Scientist: The target is KdsC, the 3-deoxy-D-manno-octulosonate 8-phosphate phosphatase from Pseudomonadota.

Target sequence: MTTAQNRAAHIRLLVLDVDGVLTDGRIYYGNNGEELKAFNIKDGLGIKLLQGAGVSVAIITGRQSEIVARRARELGITEVIQGREDKRQALLELCQGSELTVQDCAYMGDDLPDLGAIIAAGLGMTVADGSAAVREAADWVSSLNGGCGAVREACEFILSARDEWSSVAAGYAL

Starting minibinder: RSALERLAERYAAVDARGPTPETHREAAQIKIEVKIAKLKAFYEGAGEEELQEFKELNDAVKLFLLRQ

Predicted complex (target, then binder):
Amino acid sequence: MTTAQNRAAHIRLLVLDVDGVLTDGRIYYGNNGEELKAFNIKDGLGIKLLQGAGVSVAIITGRQSEIVARRARELGITEVIQGREDKRQALLELCQGSELTVQDCAYMGDDLPDLGAIIAAGLGMTVADGSAAVREAADWVSSLNGGCGAVREACEFILSARDEWSSVAAGYAL
Amino acid sequence: RSALERLAERYAAVDARGPTPETHREAAQIKIEVKIAKLKAFYEGAGEEELQEFKELNDAVKLFLLRQ
């Protein structure tokens, strides 16, 4: 197993940024103050499967959005931290409140605000279209872009490292 | 002495003491410093060999953090 696989086997919490990770990083504004986000449905199933295997999922985002709160509720994600640009500090606070250490966490981000959290986390993860600094610092880089299945790929990687992915996938063939 | 050599020596001293709450804290800090040093080296134009040495040190520290 690679070092990333060894770390992934011990992860108890996956922490996700939203924009550029669960989305493709585009911001959609309407002329009447509307905002939209587009999430990938395959990421949603990946998150549910990961939670079913006993790995918790949380969100830390620098923006504030009811759209994010709604998506989190749909997925059963109860730890949602919004309005925090200081991602490393927010990650540390989340771990303290959950009786975890930062080494128990995977953190997935895409840009400079995520860099400190990616470095500090037990498993630093990013997307194929993440910034150069983040791709260089991360332990794992997806082959898919943010909002295009990268989070699903991360979920499958963690489940595979735990020897749980093949049986989950085979169960769907029944 | 280079940043890589200094960090490697600090890790060796931590590793020799084995896993304890104190050495885990020290190793976690070393991991952060190694990643920062690697990123600085990358932007300063370090070659693949030097970046690989940073990666190997980082990997060793991360595996130490898995030990109980």

Colleague: Every structure and outcome here is a computed prediction, with no affinity measured.

Scientist: After K35N, how well does the binder bind?

Colleague: Probably less well, so the starting design remains our template. K35, in the binder's second helix, lies against the target's I119, hydrogen-bonds to the backbone of A137 and forms a salt bridge with D139. The mutant has no reliable pose, but asparagine presumably lacks the reach and charge for that job.

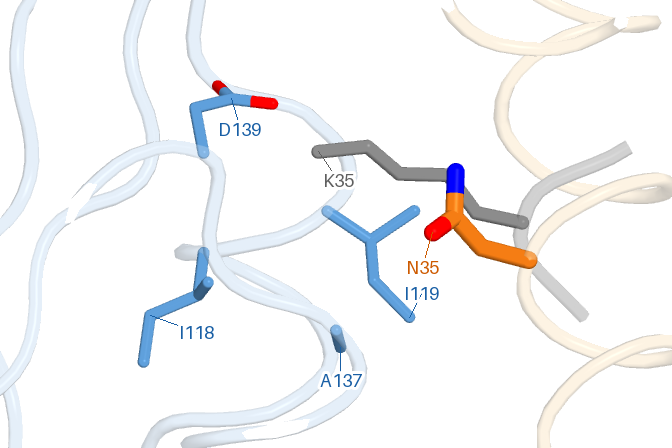
K35N beside target I118, I119, A137 and D139, with the old side chain gray, the new one orange and target residues blue. Here and below, any dashes link polar atoms that lie close in one sampled model; the text follows the consensus of the predictions, so the two can differ.

Scientist: Does L66D strengthen or weaken the complex?

Colleague: Neither, in the prediction, and the template stays. L66, in the binder's third helix, rests against the target's N6, R7 and H10. Aspartate keeps only R7 but forms a salt bridge with it, which may offset the lost packing.

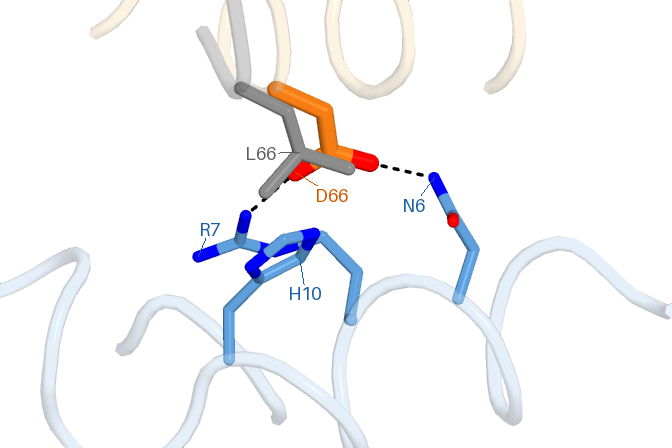
L66D with target N6, R7 and H10.

Scientist: Does I36E reduce affinity for the target?

Colleague: No, predicted affinity increases, and this mutant becomes the template. In helix two, isoleucine only grazed the target's I119. Glutamate settles against it and forms a salt bridge with R88, while the binder's I32 gains contact with target A120. Any of these could contribute.

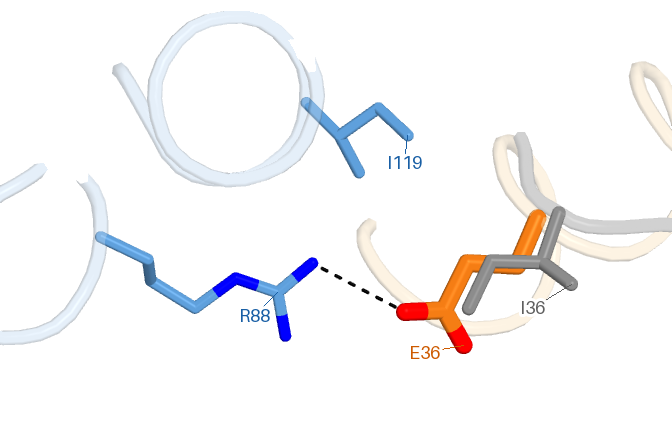
I36E with target R88 and I119.

Scientist: Is L66M expected to enhance or reduce affinity?

Colleague: To reduce it, so we keep leucine. Methionine still meets the target's N6 and R7 but loses H10. Aspartate lost H10 too without an evident cost, so perhaps methionine suffers because it brings no salt bridge in exchange.

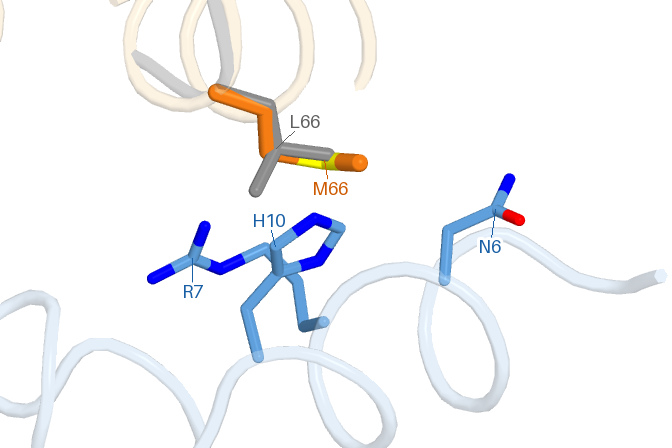
L66M with target N6, R7 and H10.

Scientist: What's your verdict on K31R: help, hindrance or neither?

Colleague: A predicted hindrance, so it is dropped. K31, in helix two, hydrogen-bonds to the target's Q103 and the backbone of A120 and A121. Arginine keeps those bonds and adds the backbone of I119, and the binder's K35 gains a bond to the backbone of target I118. The contacts don't explain the decline.

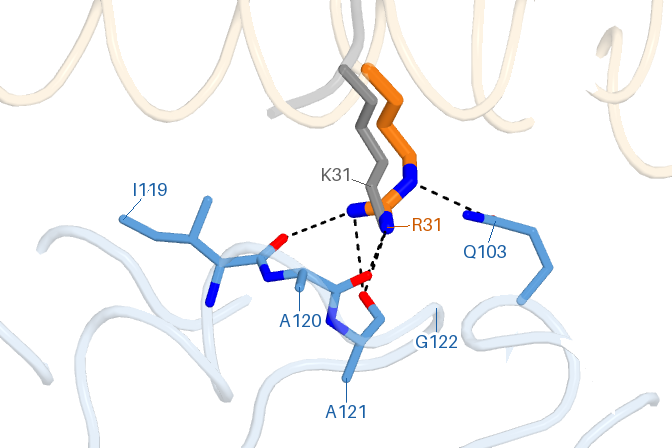
K31R with target Q103, I119, A120, A121 and G122.

Scientist: How well does the binder do after F42Y+L65H?

Colleague: Probably less well, and neither mutation is kept. In helix two, tyrosine lies against the target's E136 as phenylalanine did. In helix three, L65 contacted target Q103, whereas histidine only brushes Q103 and R7. The binder's A28 picks up Q103, but its L39 loses target A133 and its L66 loses R7. Looser packing may be responsible, though we can't assign it to either mutation.

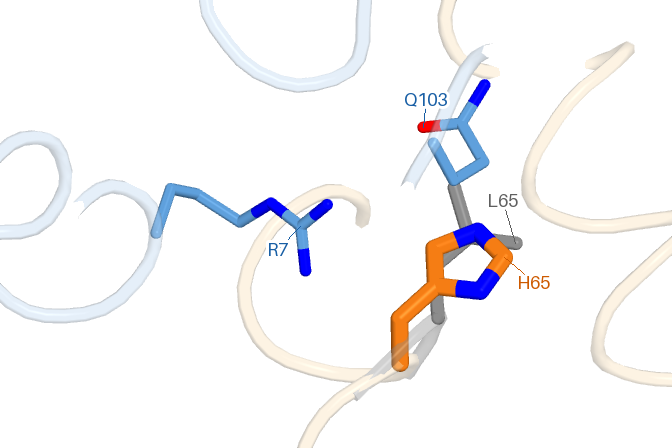
L65H with target R7 and Q103.

Scientist: Does K38F strengthen the complex or weaken it?

Colleague: It is predicted to weaken it greatly, so lysine stays. K38, in helix two, forms a salt bridge with the target's E136. The mutant can't be placed with confidence, but putting an uncharged ring where a carboxylate had its partner is a plausible cause.

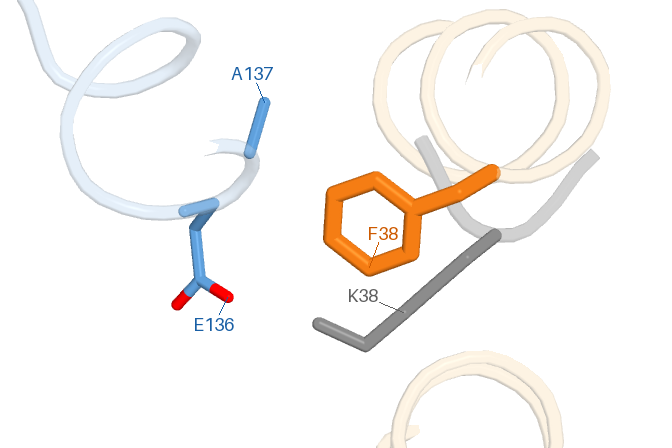
K38F with target E136 and A137.

Scientist: Does D59N+L66D lower affinity?

Colleague: Yes, computed affinity falls, and the template is unchanged. D59, in helix three, rests against the target's T3, while asparagine finds no lasting contact. D66 again pairs with target R7, giving up N6 and H10. The binder's A28 gains Q103, and its K31 loses the bond to A120. L66D alone was neutral, which casts suspicion on D59N, but that was before I36E entered the template.

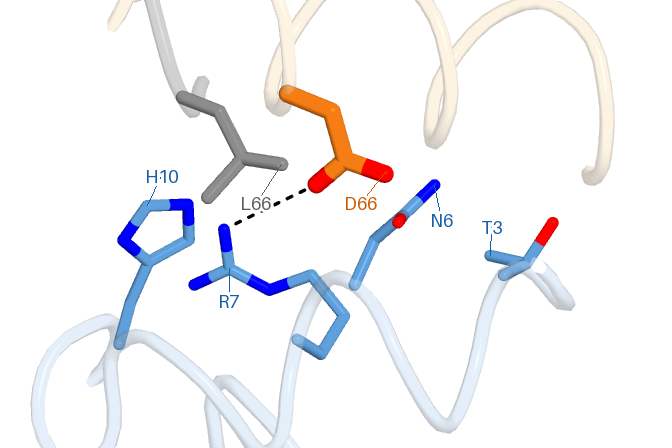
L66D with target T3, N6, R7 and H10.

Scientist: Should we expect E36Q+D59S to be affinity-enhancing or affinity-reducing?

Colleague: Reducing is the expectation, so both are discarded. The template's E36 contacts the target's R88 and I119, and its D59 contacts T3. Each mutation removes a negative charge, and glutamine cannot form the R88 salt bridge. With two changes and an uncertain pose, we can't tell which matters.

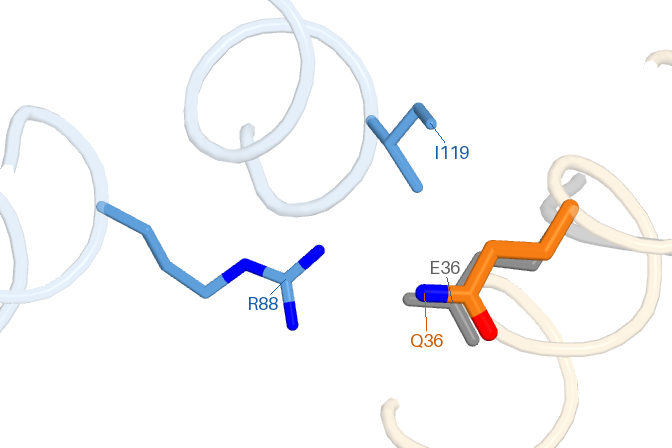
E36Q with target R88 and I119.

Scientist: Is K35E+K62R a help, a hindrance or neither?

Colleague: A major hindrance in the prediction, and we keep neither. The binder's K35 and K62 both form salt bridges with the target's D139, and K62, in helix three, also touches T3. No dependable pose emerges. Glutamate at 35 could repel D139, which would fit the K35N result, but arginine's share is unknown.

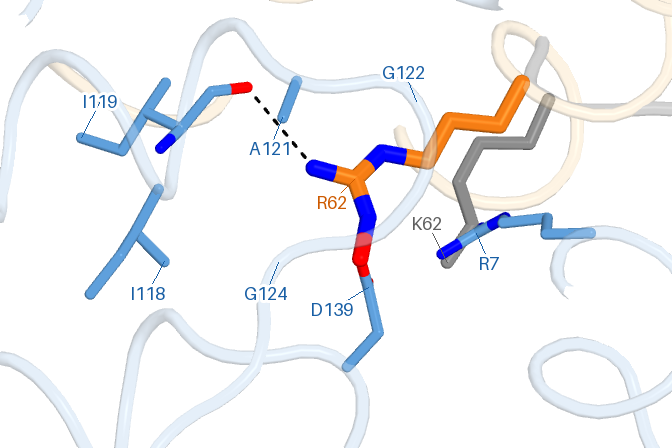
K62R with target R7, I118, I119, A121, G122, G124 and D139.

Scientist: After K62D, how well does it bind?

Colleague: Probably far better, making this the new template. Aspartate keeps the target's T3 and trades the D139 salt bridge for packing and a salt bridge with R7. Removing a positive charge near R7 and pairing with it instead may outweigh sitting close to the negative D139. The binder's K31 also shifts its backbone bonding from target A120 to G122, nearing the like-charged R7, and its K35 loses the bond to A137.

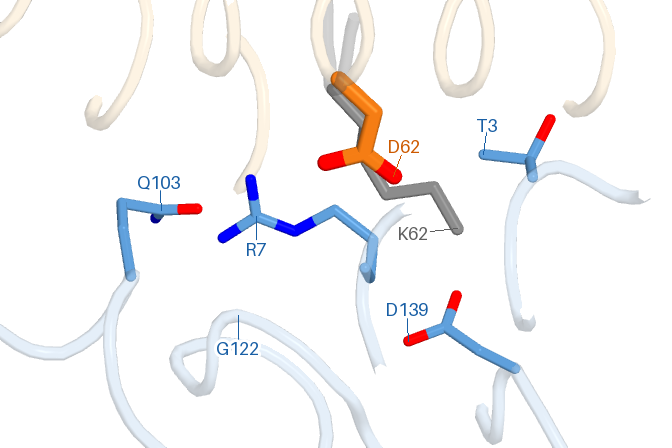
K62D with target T3, R7, Q103, G122 and D139.

Scientist: Does K31S make the complex stronger or weaker?

Colleague: Much weaker, as modelled, so K31 stays. In this template, lysine hydrogen-bonds to the backbone of the target's G122, in a loop. Serine makes no stable contact and is probably too short to reach. Crowding of positive charges also persists, since the binder's K35 now approaches target R7.

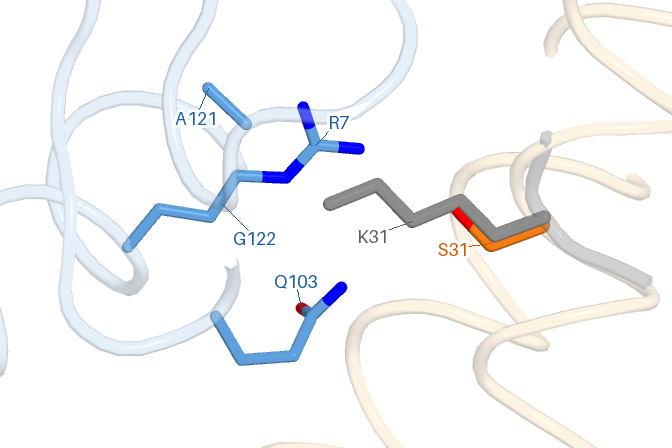
K31S with target R7, Q103, A121 and G122.

Scientist: Does K31Q reduce affinity?

Colleague: Yes, predicted affinity drops sharply, and we again keep lysine. Glutamine loses the bond to the target's G122 and only skims R7 and Q103. The binder's K35 again nears R7, while its D59 loses T3 and its L66 loses R7. In this template, lysine seems to help seat both helices.

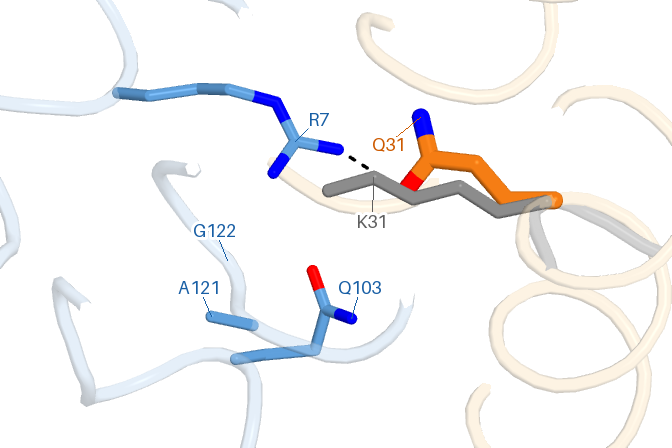
K31Q with target R7, Q103, A121 and G122.

Scientist: Is E36K expected to raise affinity or lower it?

Colleague: It is expected to do neither, so E36 remains. Lysine gives up the target's I119 and the R88 salt bridge, placing a positive charge near that arginine. Meanwhile, the binder's K35 regains the backbone of target A137 and its L63 contacts N6, which may compensate. The R88 bridge looks dispensable here, so I hesitate to credit it alone for the I36E gain.

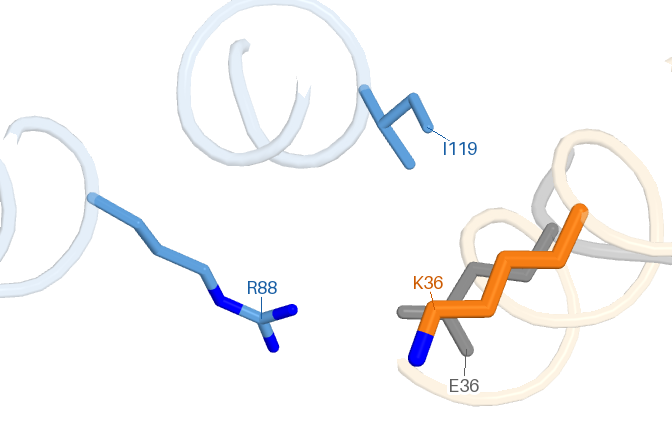
E36K with target R88 and I119.

Scientist: And your verdict on F42N: help, hindrance or neither?

Colleague: A hindrance, by the prediction, so phenylalanine stays. Its ring lies against the target's E136, which asparagine hardly reaches. The binder's L39 and Y43 both lose target A133, and its D59 loses T3. The ring's bulk probably supports the surrounding packing.

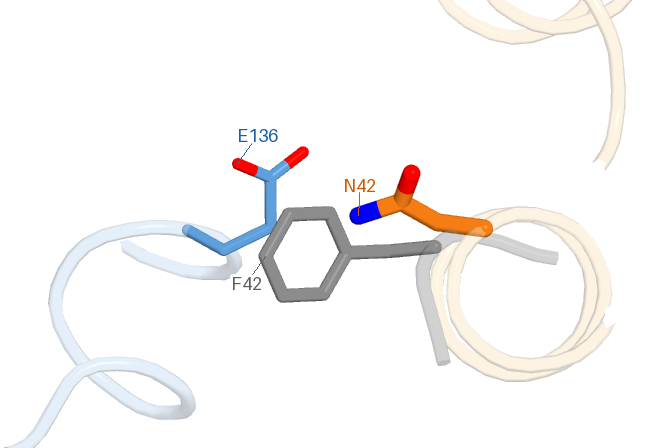
F42N with target E136.

Scientist: How well does the binder bind with D62M+L65D?

Colleague: Probably far better, and this mutant becomes the template. Methionine lies across the target's T3, R7 and D139, with its backbone hydrogen-bonded to R7. D65 takes over the R7 salt bridge, where leucine only grazed R7 and Q103. The pair plausibly keeps R7 partnered while removing the repulsion with D139, though neither mutation is tested alone. The binder's K31 moves away from R7 and G122 to bond with the backbone of target I119 and A120. Its L63 gains T3, while its L39 loses A133.

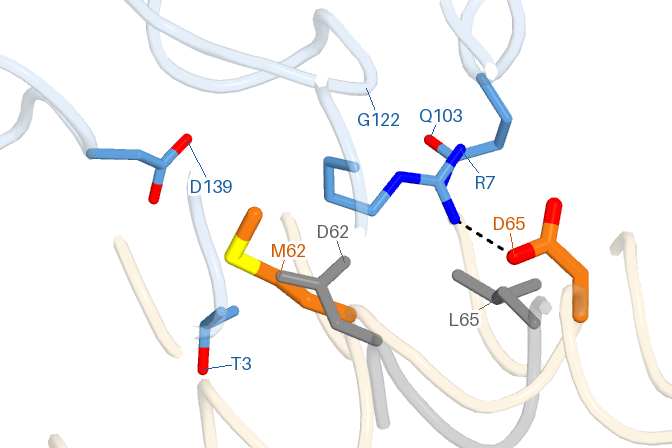
D62M+L65D with target T3, R7, Q103, G122 and D139.

Scientist: Does K31N strengthen or weaken the complex?

Colleague: Neither, as computed, and the template stands. Lysine hydrogen-bonds to the target's Q103 and the backbone of I119, A120 and A121, while asparagine merely brushes I119 and A121. The contacts don't explain why that costs so little. Perhaps M62 and D65 make this template less dependent on K31 than the one that received serine and glutamine.

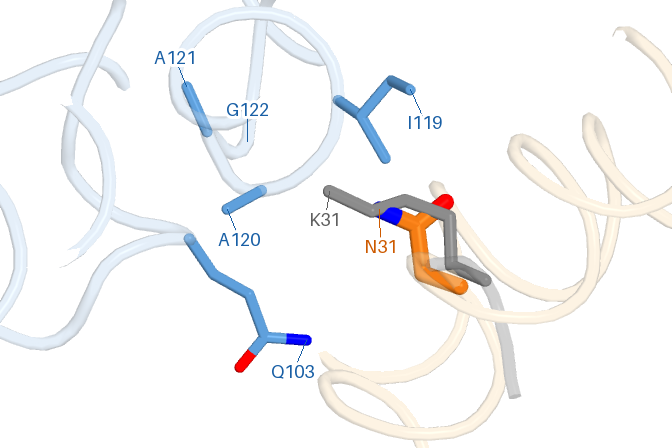
K31N with target Q103, I119, A120, A121 and G122.

Scientist: Which design is best overall?

Colleague: The one carrying I36E+K62M+L65D relative to the start. It is predicted to bind far better, with a confidently modelled interface.

Final sequence: RSALERLAERYAAVDARGPTPETHREAAQIKIEVKEAKLKAFYEGAGEEELQEFKELNDAVMLFDLRQ

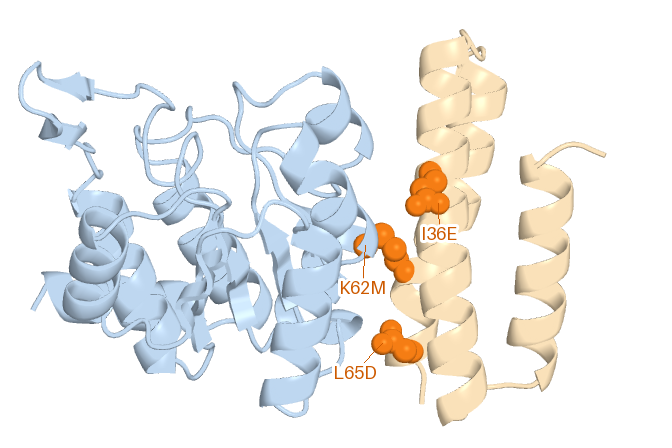
The whole final complex, with the target pale blue, the binder pale orange and the side chains that differ from the start as orange spheres.

Scientist: So what does this target want from a binder?

Colleague: On helix two, the predictions favor long, positive side chains at 35 and 38, lysines that pair with the target's D139 and E136. They also favor a bulky ring at 42 against E136, with the binder's I32, L39 and Y43 covering the target's I119, L115 and A133. Glutamate at 36 beats isoleucine, although its charge seems negotiable. Lysine is the safest choice at 31, facing the target's loop backbone. Arginine, serine and glutamine fare worse there, while asparagine is tolerated in the final template.

On helix three, they favor an acidic partner for the target's R7, best arranged as aspartate at 65 with methionine at 62 spanning T3, R7 and D139. They support keeping the binder's L66 against N6, R7 and H10 and, more tentatively, its D59 beside T3. They argue against a positive charge at 62, methionine at 66, a small polar residue at 42, and giving up either lysine at 35 or 38.